User: What surface does this minibinder cover on its target, a DNA-binding protein from Chitinophagaceae?

Target sequence: MCKFITVALAAMITSFSVSAQTKITPDEAAKHIGDSVIVCGKIFGGRYFDKGENKITLLNMGAAYPQSPLTIVIEEAGRKNFTLKPEEFYTDKEVCISGVIKEFKGKPQIIVAKEADIVVKK

Starting binder sequence: NEVIDAVRQLFDTFFFAASNGGESREAIERRAEDILERAREMLEEDGVEDSEEAREAIREFREQLREFLA

A model of the two together, with the target as the first chain:
Amino acid sequence: MCKFITVALAAMITSFSVSAQTKITPDEAAKHIGDSVIVCGKIFGGRYFDKGENKITLLNMGAAYPQSPLTIVIEEAGRKNFTLKPEEFYTDKEVCISGVIKEFKGKPQIIVAKEADIVVKK
Amino acid sequence: NEVIDAVRQLFDTFFFAASNGGESREAIERRAEDILERAREMLEEDGVEDSEEAREAIREFREQLREFLA
């Protein structure tokens, strides 16, 4: 009785570890709307909109705005999970970002909630 | 102009967030008023609020907002 239960639990645990996210470049983001991905590329700049009620942090990945193929969005609640200023620290760095690609009117974006979701390469 | 590009990016992000749902029409309208006030302040600080490009950016936002709420 107990031996069968133990084997079943072990098999379920190993099944959970199989998933891997697709690695893409920022230029490929528009092909992956709705997908959970790892996107790697350079951050070309960013801005913290810090006045008023609608605070938000943006990073431009792959190129500068308005040519940027992917925008990284850090909502104010998520910015509190960063120990650094993302728009200053990540500019000109090569990074990998994990997340789900969303879009509005053909402009791909990823919402990032914490520092751990952005990994600096090198 | 760099500040006008920043204002346009702020507008784009507003609609992205609003398109994700969960907000009432009234809440979206209130946030839009704040975004417009923010944008005007940014343009005034840089001294470009009277430029045709800046006025066009504001007109485009208002038009997109009407379409979004329609």

Advisor: It covers a face of strands and the loops between them. Binder helix 1 lies across the target's F49, L58, Y65 and F104, helix 2 runs beside the target loop from D50 to N54, and helix 3 reaches target F104. All the structures and binding effects here are computed predictions, not experimental measurements.

User: What does the swap R38M do in binder helix 2?

Advisor: Predicted affinity is higher, and this becomes the working design. The arginine lies against target K51 and G52, whereas methionine contacts K51 and F49. Removing a positive charge beside a target lysine may be what helps.

The neighbors shift as well. Binder D34 gains contact with target G52, and binder M42 with target R47. Binder T13 leaves target I56, while target N54 loses its contact with binder I35 and its hydrogen bond with binder R31.

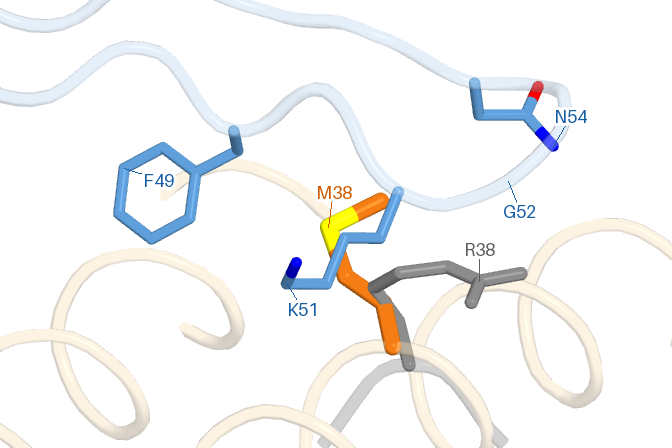
R38M beside target F49, K51, G52 and N54, with the old side chain gray, the new one orange and target residues blue. Throughout, dashed lines are the polar contacts of just the one model drawn; the text goes by what most predictions agree on, which may be fewer bonds.

User: What about R8F, in helix 1?

Advisor: The modelled interface deteriorates sharply, so R8 stays. Both side chains rest against target Y65, and the contacts alone don't explain the loss. Offering a tyrosine an aromatic partner does not guarantee a gain.

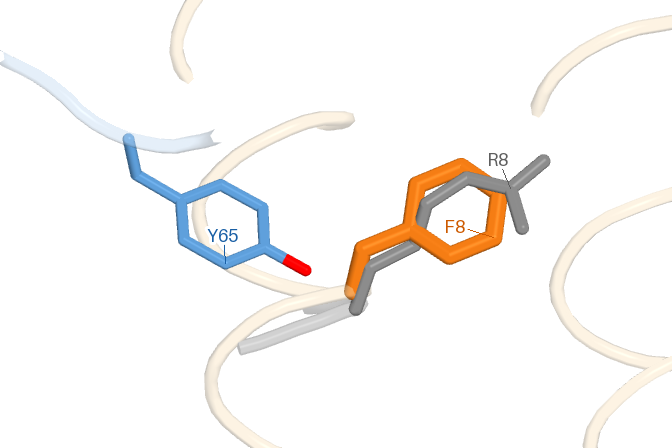
R8F with target Y65.

User: And A6I, on the same helix?

Advisor: Predicted affinity is essentially unchanged, and the working design keeps alanine. Isoleucine meets the same target residues, R47 and F49. Elsewhere there are trade-offs: binder R30 gains a salt bridge to target E53, for example, while binder D34 loses its hydrogen bond to that residue's backbone. The extra bulk seems tolerated but brings no net benefit.

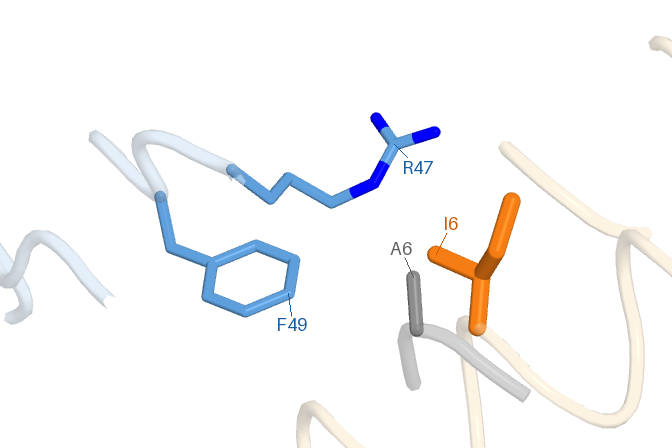
A6I with target R47 and F49.

User: How does E41S in helix 2 fare?

Advisor: The modelled interface holds steady, and the swap is not adopted. Glutamate and serine each only graze target K51. The glutamate is probably too peripheral for its charge to count for much.

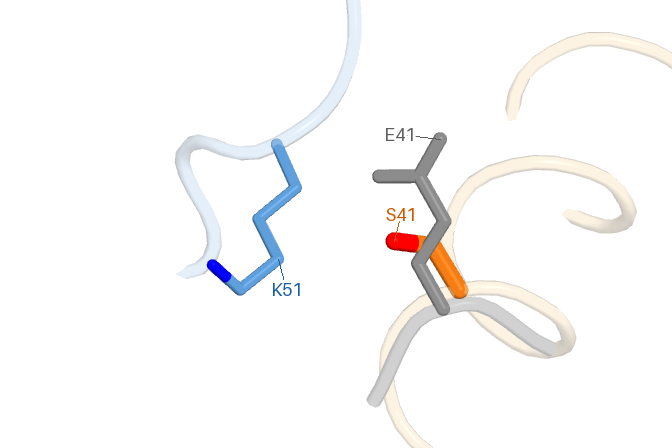
E41S with target K51.

User: What happens with F15M in helix 1?

Advisor: Predicted affinity is lower, so F15 remains. Methionine still touches target F104, but a flexible chain may fit that ring less well than another flat ring does. The loss comes despite new contacts elsewhere, including a salt bridge from binder E67 to target K105.

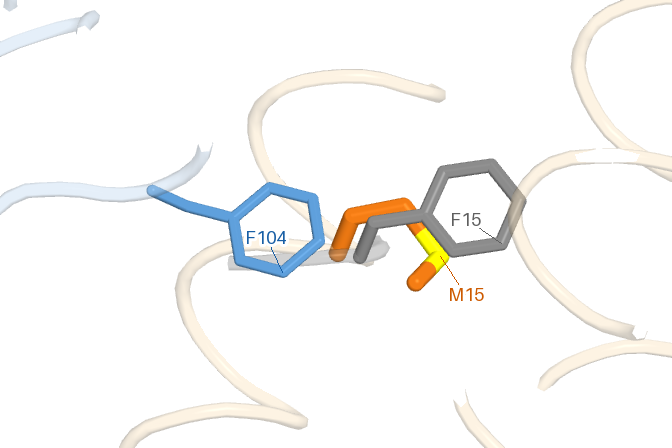
F15M with target F104.

User: What does R31K do in helix 2?

Advisor: The modelled interface improves, and K31 joins the working design. Lysine keeps the positive charge and lies against target N54, as arginine does. The other change is that binder D34 now sits close to target E53, a like charge, which would not normally help. The contacts give no clear reason for the gain.

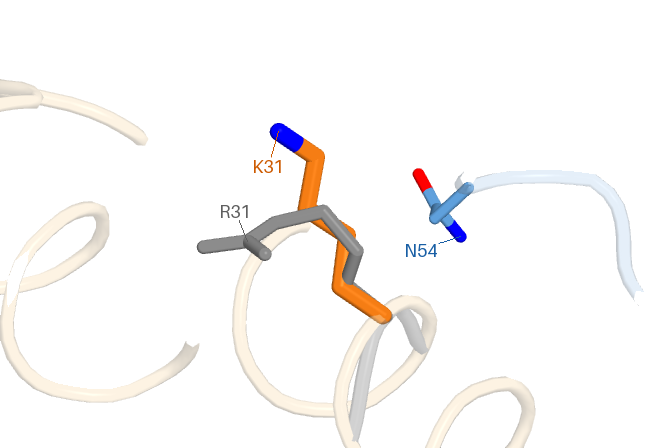
R31K with target N54.

User: One turn along that helix, what about D34F?

Advisor: Predicted affinity is far lower, and the swap is dropped. The aspartate nestles against target G52 and E53, hydrogen bonding to the backbone of E53 and N54 and also to the N54 side chain. With phenylalanine, the binder cannot be placed reliably on the target. A bulky nonpolar ring cannot supply those bonds, which plausibly explains the result.

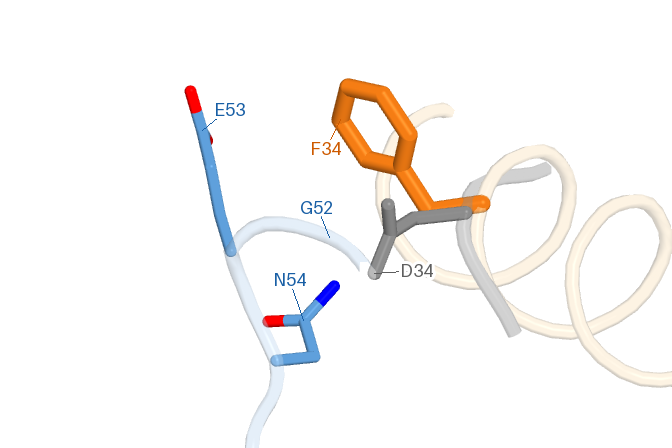
D34F with target G52, E53 and N54.

User: Back in helix 1, what comes of F16Y?

Advisor: The modelled interface deteriorates a great deal, so phenylalanine stays. Binder F16 sits among target K102, E103, F104, Q109 and I111. Tyrosine keeps these neighbors except F104. Its hydroxyl may be hard to accommodate in a snug site, shifting the ring away from its aromatic partner.

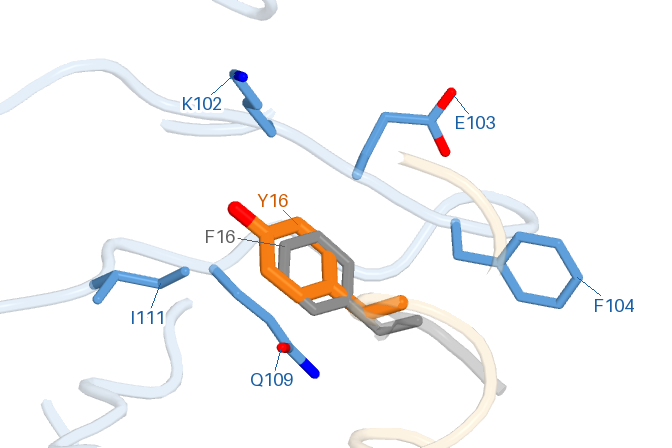
F16Y with target K102, E103, F104, Q109 and I111.

User: Suppose Q9I and F16W are made together in that helix?

Advisor: Predicted affinity is much lower, and neither swap is kept. No trustworthy bound arrangement emerges. In the working design, Q9 lies against target L58 and Y65 and hydrogen bonds to target N60, a bond that an isoleucine side chain cannot make. Tryptophan may also be too large for the site F16 fills. Either swap, or both, could be responsible.

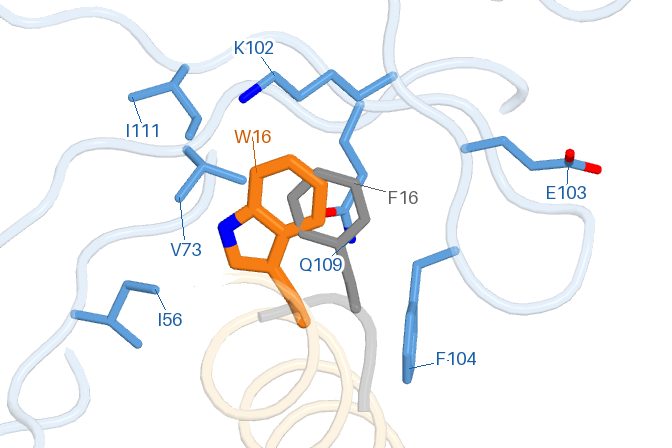
F16W with target I56, V73, K102, E103, F104, Q109 and I111.

User: What is the effect of T13S, also in helix 1?

Advisor: Predicted affinity is higher, so the working design takes S13. Threonine contacts target L58 and V73, while serine, a methyl group smaller, retains only L58. Losing a contact does not itself explain a gain. Perhaps the smaller, unbranched side chain lets the helix settle more comfortably on the strands.

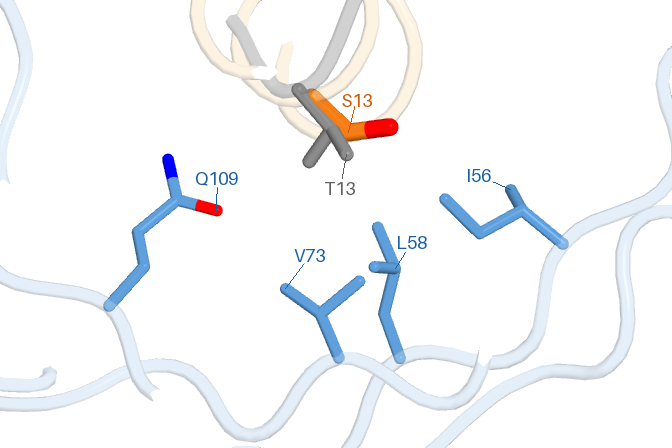
T13S with target I56, L58, V73 and Q109.

User: Returning to position 38, how does M38T compare?

Advisor: The modelled interface is about as good as before, and methionine is retained. Threonine gives up the contact with target F49 and only brushes K51 and G52. This suggests that the earlier gain owes more to removing arginine than to methionine reaching F49.

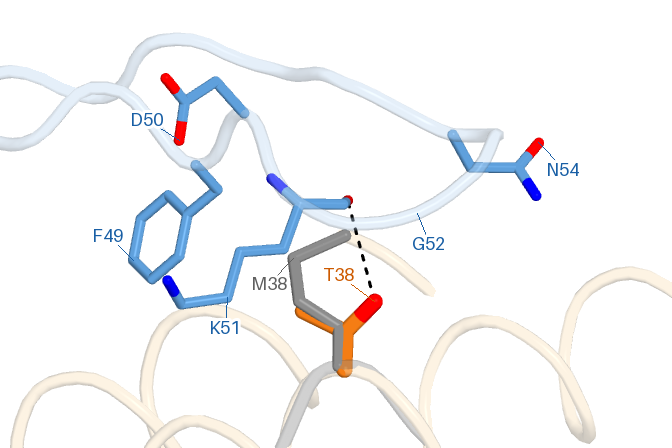
M38T with target F49, D50, K51, G52 and N54.

User: What about F68M, over in helix 3?

Advisor: Here the modelled interface deteriorates, and F68 stays. The phenylalanine reaches target F104, whereas methionine makes no lasting contact with the target. As at binder position 15, an aromatic ring appears to be the better partner for F104.

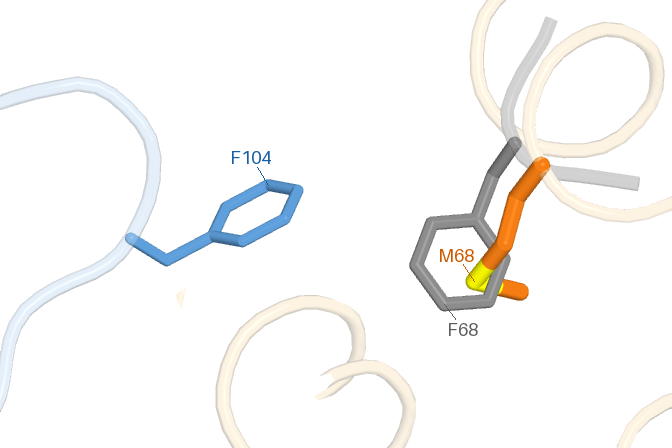
F68M with target F104.

User: How does D34Q turn out?

Advisor: Predicted affinity is far lower, so the working design keeps aspartate. Glutamine still hydrogen bonds to target E53 and N54, but it loses the bonds to their backbone and the close fit against G52 and E53. Being polar is apparently not enough for this loop.

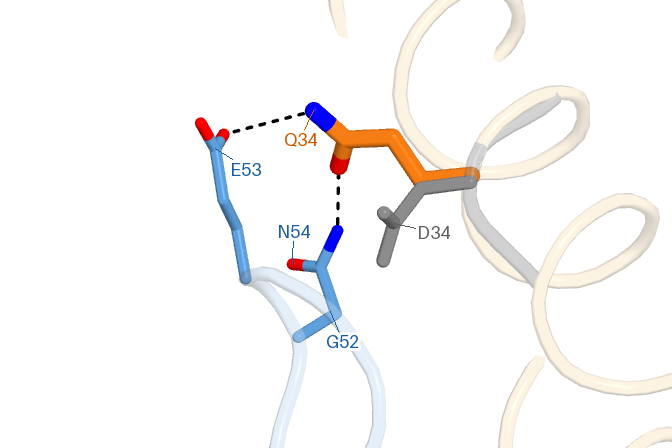
D34Q with target G52, E53 and N54.

User: And D34E at the same position?

Advisor: The modelled interface deteriorates severely, and this swap is also set aside. Glutamate keeps the negative charge and a hydrogen bond to target N54, yet it loses the backbone bonds and still lies near the like charge of target E53. Binder K31 also loses touch with N54. One extra methylene probably puts the carboxylate out of register with the loop backbone.

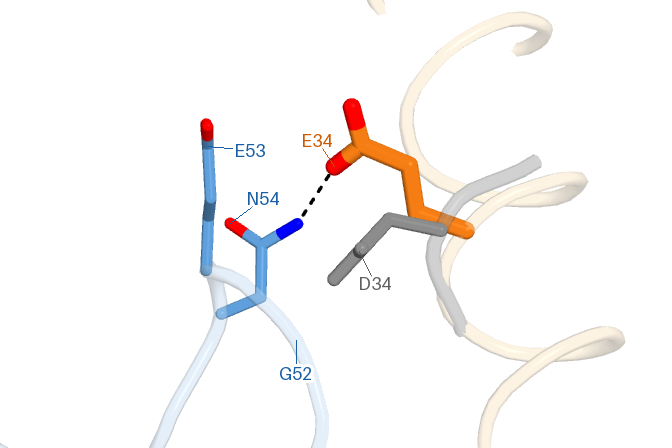
D34E with target G52, E53 and N54.

User: What does S19V do in helix 1?

Advisor: With valine, predicted affinity is lower, so S19 remains. Both residues touch target F104, but binder F68 now loses its contact with that ring. The branched side chain may crowd out its neighbor, which would fit the loss seen with F68M.

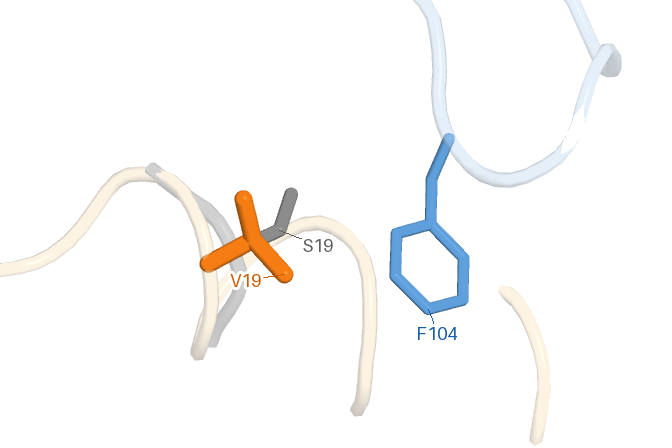
S19V with target F104.

User: What happens with M38A?

Advisor: Predicted affinity stays about level, and the working design continues with methionine. Alanine touches target K51 but falls short of F49. Methionine, threonine and alanine perform alike, which supports the idea that being rid of arginine matters more here than side-chain size.

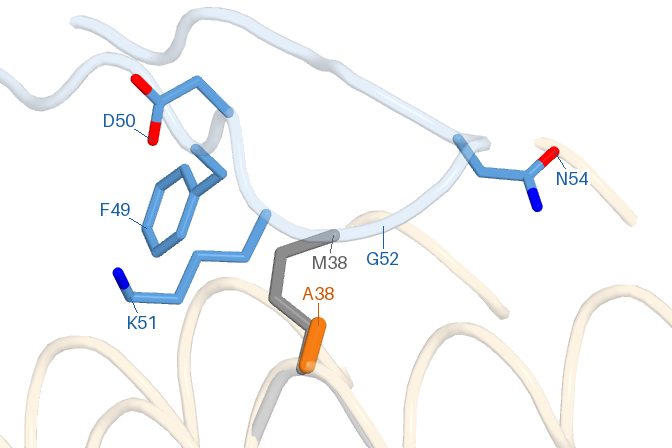
M38A with target F49, D50, K51, G52 and N54.

User: What about D12E together with A17L, both in helix 1?

Advisor: The modelled interface improves, and both swaps enter the working design. Glutamate keeps the aspartate's hydrogen bond to target Y65 and its salt bridge to target K107, and it now also lies against Y65. Alanine 17 has no consistent target partner, but leucine reaches target I56, V73, E75 and I111, a largely hydrophobic patch that should suit it. Binder D34 also settles against target N54. Either swap could contribute, and this step cannot separate them.

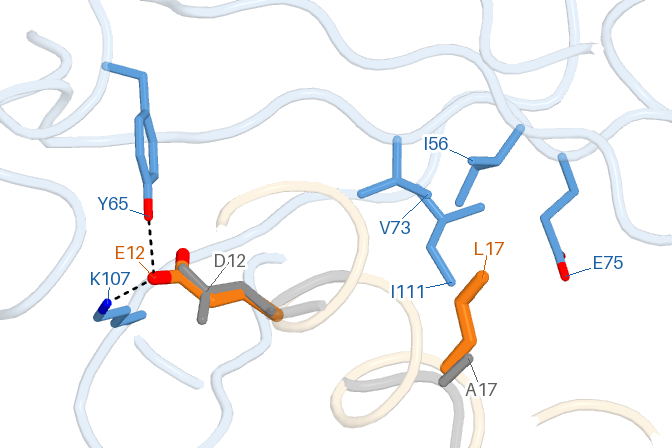
D12E and A17L with target I56, Y65, V73, E75, K107 and I111.

User: And K31M together with D34T, in helix 2?

Advisor: Predicted affinity is much lower, so both are discarded. Methionine touches target N54 as lysine does, but threonine only skims N54 and makes none of the aspartate's hydrogen bonds. The other swaps at position 34 make D34T the likelier cause, though K31M may share in the loss.

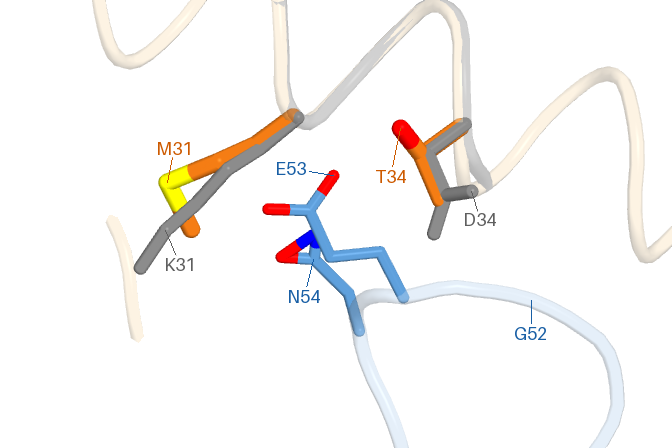
K31M and D34T with target G52, E53 and N54.

User: Which design comes out best overall?

Advisor: It is the working design carrying D12E, T13S, A17L, R31K and R38M. Its predicted affinity is far higher than that of the starting design, and its interface is modelled with confidence.

Final binder sequence: NEVIDAVRQLFESFFFLASNGGESREAIERKAEDILEMAREMLEEDGVEDSEEAREAIREFREQLREFLA

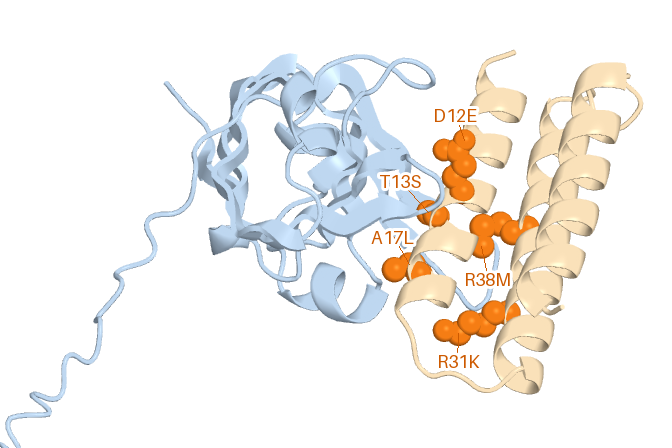
The whole final complex, with the target pale blue, the binder pale orange and the side chains that differ from the start as orange spheres.

User: So what does this target want from a binder?

Advisor: The predictions favor a short aspartate at binder position 34, hydrogen bonded to the backbone of target E53 and N54. They also favor phenylalanines at binder positions 15, 16 and 68 around target F104, with a small serine at 19 that seems to leave them room.

Along binder helix 1, they prefer arginine to phenylalanine at 8, beside target Y65, and serine to threonine at 13, over target L58. Glutamate at 12, bridging to target K107, and leucine at 17, on the hydrophobic patch, are favored as a pair. Glutamine at 9 offers a hydrogen bond to target N60, though its value is not isolated. In binder helix 2, lysine is preferred to arginine at 31, and position 38 accepts uncharged residues of several sizes. Positions 6 and 41 tolerate the swaps tried.

The predictions argue against arginine at 38 beside target K51, tyrosine at 16, methionine at 15 or 68, and valine at 19. They consistently disfavor replacing binder D34, even with a residue as similar as glutamate.